User: How can a small helical binder grip a site that mixes charged side chains, exposed backbone and nonpolar patches? The target is a putative bacterial cupredoxin-like copper-binding protein.

Target sequence: MSRYLMTTAMILSMTAPAFAAGSHSGGHGDEMAVGQPGDAGQVDRVVEVSMRETDDGRMVFEPAELTFEEGETIKLDITNSGELEHEFVLDTNEEIMEHKALMEEFPGMEHDDPNAIRLQPGESGEIVWTFANAGTFEYACLIPGHYQAGMHGPVAVEAGMADEVIVESETPNSTVEN

Starting 72-residue minibinder: SREERRAAVEERFFARFPDAKTPAQGALAMIGVLVDNLSPEEVRELRALAREDPEAAYERLLDAYDRVFGNQ

A model of the two together, with the target as the first chain:
């Protein structure tokens, strides 16, 4: 019962109310530059991300960088393998710096955004995200001090690759190893 | 006044790093914040101390934190 706190329900509830689509209620460029919440029923691939502290005193994500194609819907499976609470926030560097400053002022308030998740040691969670726009973005932990300890990495979203992929039916003969 | 200074440093630390709820967590968080101000040997020593005696590591790291950020 409480294990169903998969609060995946949170993902579910987002799908119904999107009637503000196309209105100016969000203002100009009201979409996030980094994209938008994805449809869990249409995930293109799953990417695992871990968060921890290292023996040299830094804090890291693994992998240390992420690369996607414009238009991909990704399920980010995020695990905190460390001893401290950590956070995964996905946005532009400018928005991350702005959010970081806000967290320093109000450290207990921020957790209802769909582009972010905060995890206690040993917890796992997920973000389903559609990277609708090509560009360079960032993922970071914005718990005060953690960014400075190294806890951030780049996200590259490559333009138009899904349309340009020349995929032939490969592998007729040789068993591809793997 | 020493006590007052120590309490003020600790208050500034927790205002910025409220996620550090135990001496062990405080030590680890401070090592991360100070990593560019500590030698690799100091980091190894402090991480080992945080495992063996987290209160001692925490106190030592508070002193280092004050030294680095005390006028900021």
């Amino acid at each position: 019962m409480s294990r169903y706190l998969m609060t995946t329900a949170m993902i579910l509830s987002m799908t119904a109310p999107a009637f503000a689509a196309g209105s100016h209620s969000g203002g100009h460029g009201d979409e996030m530059a980094v994209g938008q919440p994805g449809d869990a029923g249409q995930v293109d691939r799953v990417v695992e991300v871990s968060m921890r502290e290292t023996d040299d005193g830094r804090m890291v994500f693994e992998p240390a960088e992420l690369t996607f194609e414009e238009g991909e819907t990704i399920k980010l499976d995020i695990t905190n393998s460390g001893e401290l609470e950590h956070e995964f926030v996905l946005d532009t560097n400018e928005e991350i710096m702005e959010h970081k400053a806000l967290m320093e002022e109000f450290p207990g308030m921020e957790h209802d955004d769909p582009n972010a998740i905060r995890l206690q040691p040993g917890e796992s969670g997920e973000i389903v995200w559609t990277f609708a726009n090509a560009g360079t973005f960032e993922y970071a932990c914005l718990i005060p001090g953690h960014y400075q300890a190294g806890m951030h990495g780049p996200v590259a979203v490559e333009a138009g690759m899904a349309d340009e992929v020349i995929v032939e039916s490969e592998t007729p003969n040789s068993t591809v190893e793997n | 006044s020493r006590e007052e200074r120590r309490a003020a440093v600790e208050e500034r630390f927790f205002a910025r790093f409220p996620d550090a709820k135990t001496p062990a967590q405080g030590a680890l968080a401070m090592i991360g914040v100070l990593v560019d101000n500590l030698s690799p040997e100091e980091v190894r020593e402090l991480r080992a101390l945080a495992r063996e005696d987290p209160e001692a590591a925490y106190e030592r790291l508070l002193d280092a934190y004050d030294r680095v950020f005390g006028n900021q």

Advisor: It has to cover nonpolar surface while giving partners to the polar groups it takes out of water. The structures here are computed, and every outcome reflects a prediction about the interface, not a measured affinity.

User: The first step is F17I/R47Y. What happens?

Advisor: Binder Phe17 rests on target Pro144 and Gly145, while binder Arg47 forms a salt bridge with target Asp55 and hydrogen-bonds to the backbone there and at Thr54. The pair is predicted to impair binding greatly. No reliable pose emerges, so neither edit can be singled out.

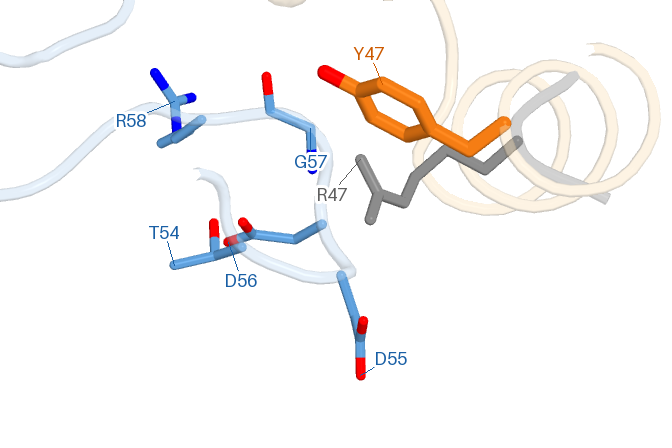
R47Y laid onto the earlier pose near target Thr54 to Arg58, with the old side chain gray, the new one orange and target residues blue. Only one of the repeated predictions is pictured each time, with dashes for its possible hydrogen bonds; the description keeps to bonds found in a majority of the models.

User: What about I31S?

Advisor: Ile31, in the binder's second helix, lies against target Gly57. Serine is predicted to impair binding severely, and the binder's placement becomes uncertain. Glycine leaves its backbone exposed, and a small polar side chain probably covers it poorly.

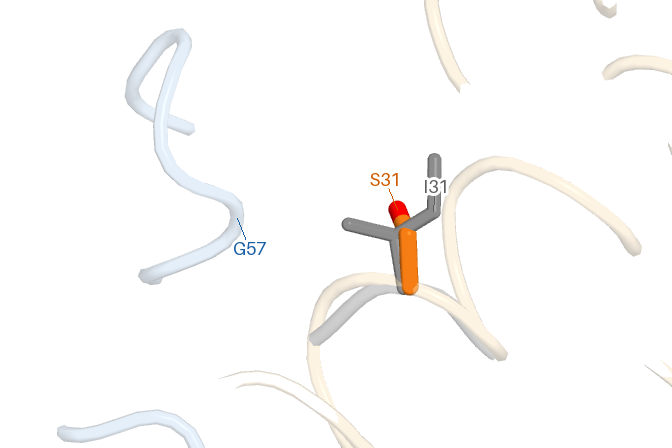
I31S beside target Gly57.

User: And D19K/D36K?

Advisor: Binder Asp19 grazes target Glu85, Ile143 and His146, and binder Asp36 pairs with target Arg58. Reversing both charges is predicted to impair binding sharply, leaving no dependable pose. Lysine at 36 may repel Arg58, though the edits are not separated.

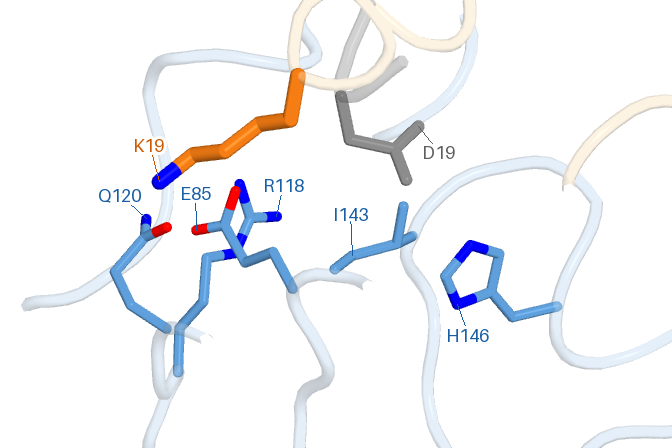
D19K laid onto the earlier pose, near target Glu85, Arg118, Ile143 and His146.

User: How does V35N/R47N fare?

Advisor: Binder Val35 touches target Gly57 and Arg58, close to the loop held by binder Arg47. This step is predicted to impair binding, so the start remains the running best. Lost nonpolar contact and lost charge are both plausible causes, but the pose is too uncertain to tell.

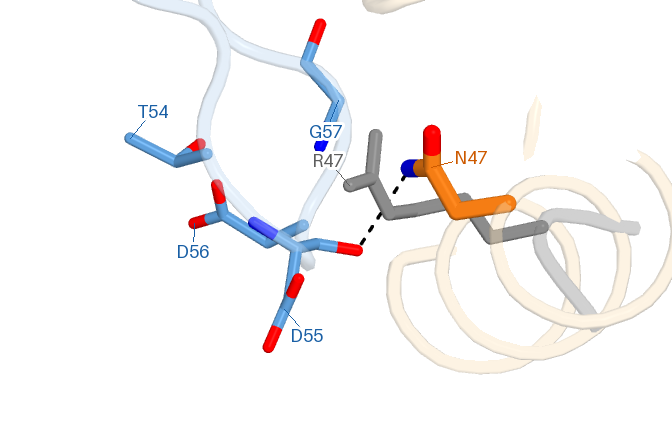
R47N beside target Thr54 to Gly57.

User: What does A24H do?

Advisor: Ala24, in the binder's second helix, has no consistent target contact. Histidine is predicted to improve binding and is carried forward. It hydrogen-bonds to target Glu83, whose backbone also gains a hydrogen bond from binder Gln25. The longer polar side chain apparently reaches a partner that alanine cannot.

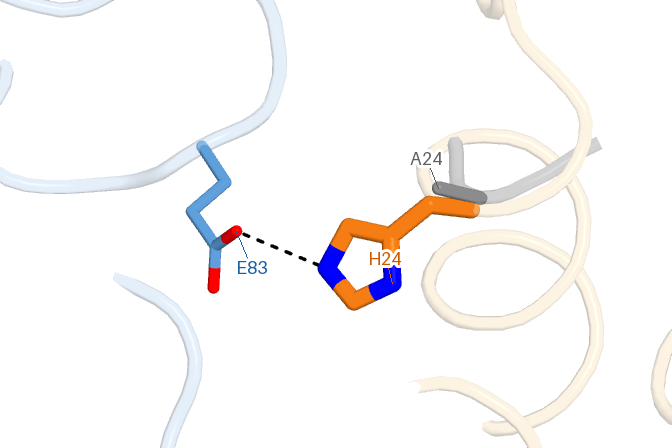
A24H beside target Glu83.

User: On that background, what about R47S?

Advisor: Arg47 reaches from the binder's third helix to target Thr54 and Asp55. Replacing it alone is predicted to impair binding heavily. Serine hydrogen-bonds to the backbone of target Gly57 and binder Arg51 takes over Asp55, but binder Val35 and Asp36 lose their contacts with target Arg58. Arginine's reach may help seat this whole stretch.

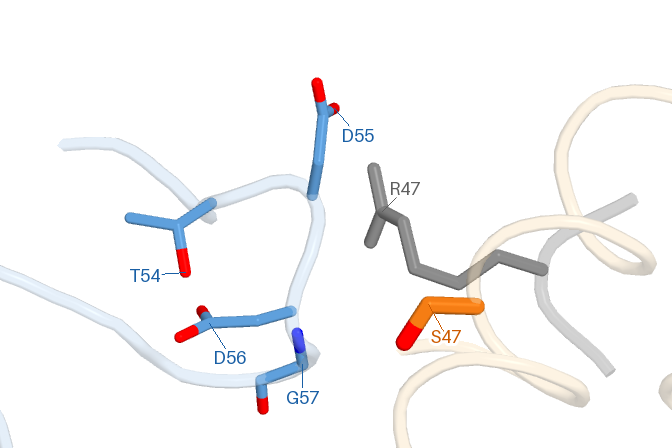
R47S with target Thr54 to Gly57.

User: And A29V?

Advisor: Ala29, in the binder's second helix, sits against target Leu84. Valine is predicted to improve binding greatly and joins the running best. It still meets Leu84, but the pose shifts: binder Asp19 gains a salt bridge with target Arg118, and binder His24 settles against target Glu83. The extra nonpolar bulk probably gives a better fit.

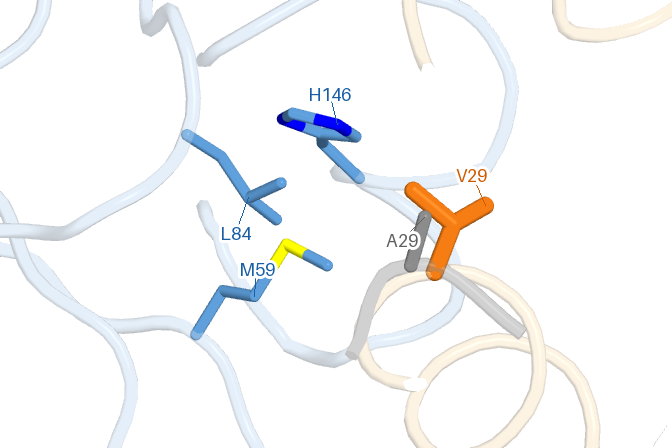
A29V among target Met59, Leu84 and His146.

User: What follows from F69V?

Advisor: Phe69, in the binder's fourth helix, only brushes target Gln148. Predicted binding is about the same, and the edit is not kept. Valine makes no lasting contact, and binder Val33 loses its contact with target Gly145. Position 69 seems peripheral.

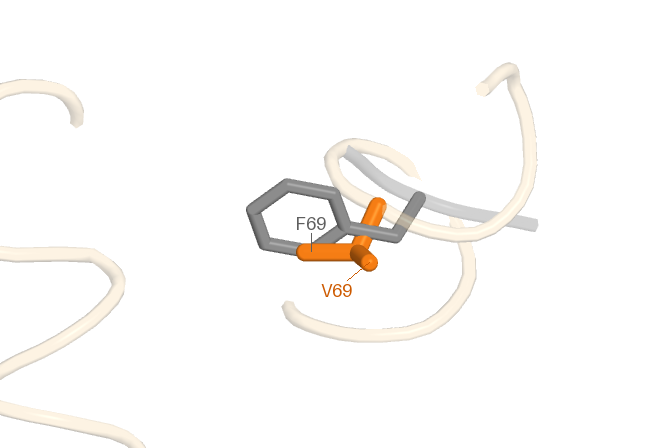
F69V, with the old binder laid onto the new pose and no target residue close enough to draw.

User: How about F14E/F17Y?

Advisor: Phe14, in the binder's first helix, has no stable target contact, while binder Phe17 covers target Pro144 and Gly145 from a loop. Together the edits are predicted to improve binding, and both are kept. Tyr17 covers the same residues and Glu14 finds no regular partner, so the contacts neither explain the gain nor assign it to one edit.

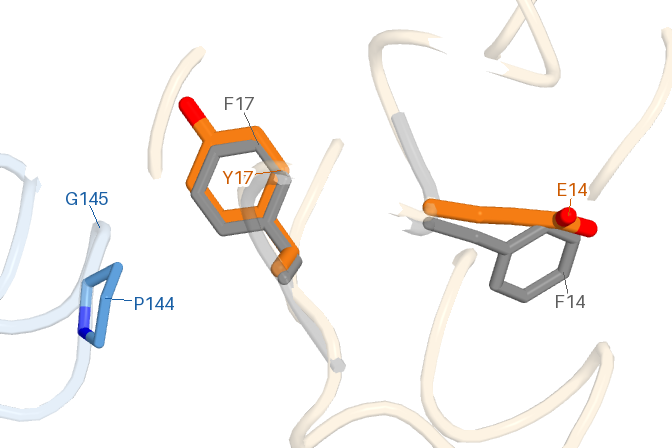
F14E/F17Y with target Pro144 and Gly145.

User: What happens with L28W?

Advisor: Leu28, in the binder's second helix, lies across target Glu83 and Leu84. Tryptophan is predicted to impair binding strongly. It touches the same residues and binder Arg51 gains a salt bridge to Glu83, but binder His24 loses its packing there and Gln25 its backbone hydrogen bond. The large ring probably crowds its neighbours.

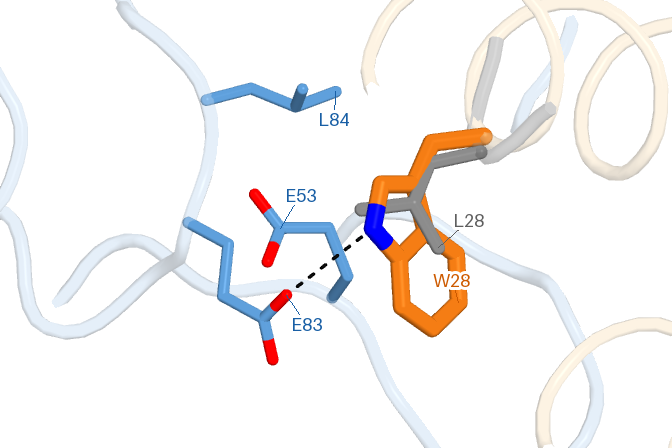
L28W near target Glu53, Glu83 and Leu84.

User: And A15N/V33H?

Advisor: Binder Ala15 skims target Pro107, and binder Val33 rests on target Gly145. This combination is predicted to impair binding by a wide margin. Asn15 still only skims Pro107, and His33 makes glancing contact with target Gly145 and Gln148. Binder Asp19 trades its bridge to target Arg118 for a hydrogen bond to His146. Histidine may fit poorly where valine sits, but its effect is not isolated.

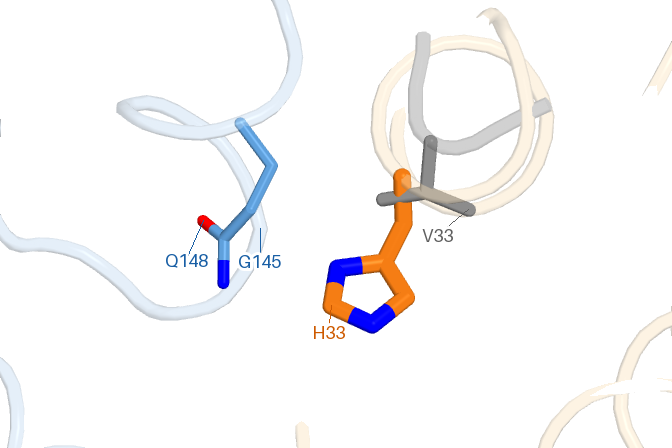
V33H beside target Gly145 and Gln148.

User: What about D19A/V35F?

Advisor: Binder Asp19 pairs with target Arg118 and touches Ile143, near the like charge of Glu85. Binder Val35 meets target Gly57 and Arg58. The step is predicted to impair binding severely and yields no trustworthy pose. Either removing the aspartate or adding bulk at 35 could be responsible.

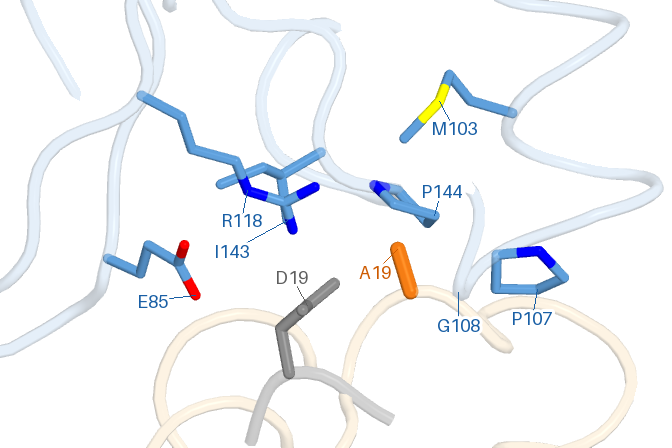
D19A laid onto the earlier pose, near target Glu85, Arg118 and Ile143.

User: How does P18W compare?

Advisor: Pro18, in the binder's loop, contacts target Pro107. The edit leaves predicted binding essentially unchanged, so proline stays. Tryptophan spreads over target Pro107, Arg118, Ile143 and Pro144, while binder Asp19 leaves target Arg118 and Glu85 for His146. The gains and losses may cancel.

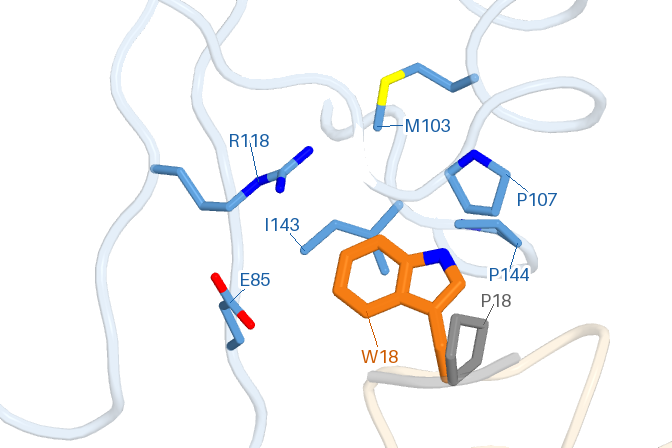
P18W among target Pro107, Arg118, Ile143 and Pro144.

User: And I31L?

Advisor: Binder Ile31 covers target Gly57. With leucine, predicted binding holds level, and the running best stands. Leu31 touches Gly57 more lightly, binder Leu28 reaches target Glu53, and binder Arg51 replaces Arg47 in the salt bridge to target Asp55. Compared with serine, this suggests that nonpolar bulk matters more than exact shape.

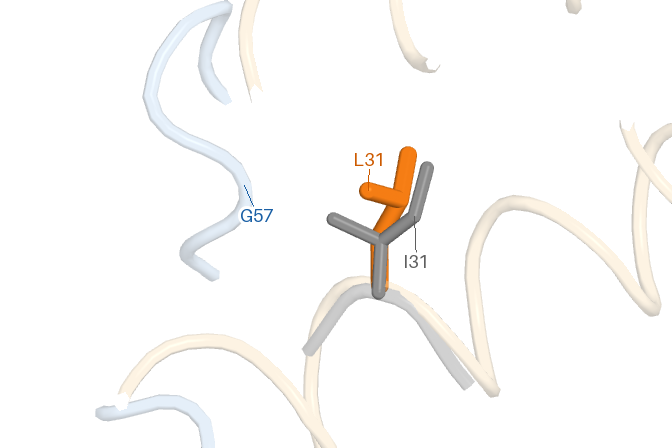
I31L beside target Gly57.

User: What does V29L do?

Advisor: Binder Val29 leans on target Leu84. Leucine makes little difference to predicted binding and is not adopted. It lightly brushes target Met59, Leu84, Pro144, Gly145 and His146, perhaps exchanging a snug contact for a broader, looser one.

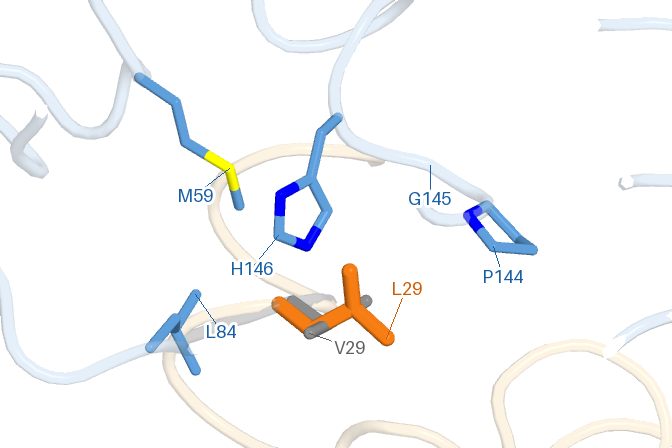
V29L, with the old binder laid onto the new pose, near target Met59, Leu84 and Pro144 to His146.

User: Which design is best overall, and what does this target want?

Advisor: The best carries F14E/F17Y/A24H/A29V. It is predicted to bind far better than the start, with a confidently modelled interface.

Final sequence: SREERRAAVEERFEARYPDAKTPHQGALVMIGVLVDNLSPEEVRELRALAREDPEAAYERLLDAYDRVFGNQ

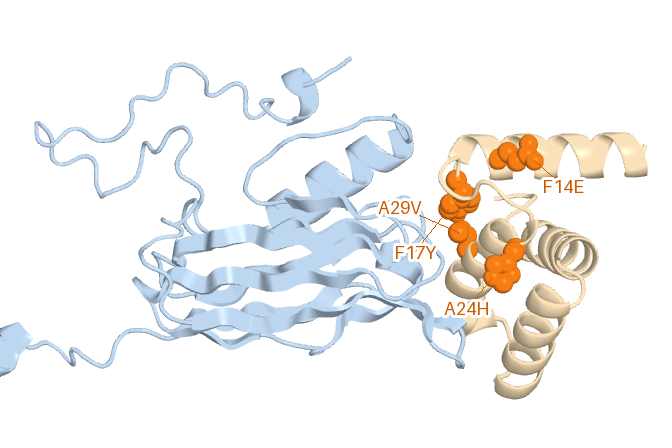
The final complex, with the target pale blue, the binder pale orange and side chains that differ from the start as orange spheres.

The predictions favor moderately sized aliphatic side chains along the binder's second helix: Leu28 and valine or leucine at 29 by target Leu84, isoleucine or leucine at 31 by target Gly57, and, less certainly, Val33 and Val35. In the binder's loop, an aromatic ring at 17 covers target Pro144 and Gly145.

Around that packing, they favor matched polar partners: binder His24 and Gln25 for target Glu83, and binder Arg47 for target Thr54 and Asp55. Binder Asp19 and Asp36 pair with target Arg118 and Arg58 respectively, although neither is edited alone.

They disfavor serine at binder position 31 or 47, tryptophan at 28, and reversing both of those aspartates' charges. Touching more of the target, as tryptophan at 18 does, is not by itself enough to improve predicted binding.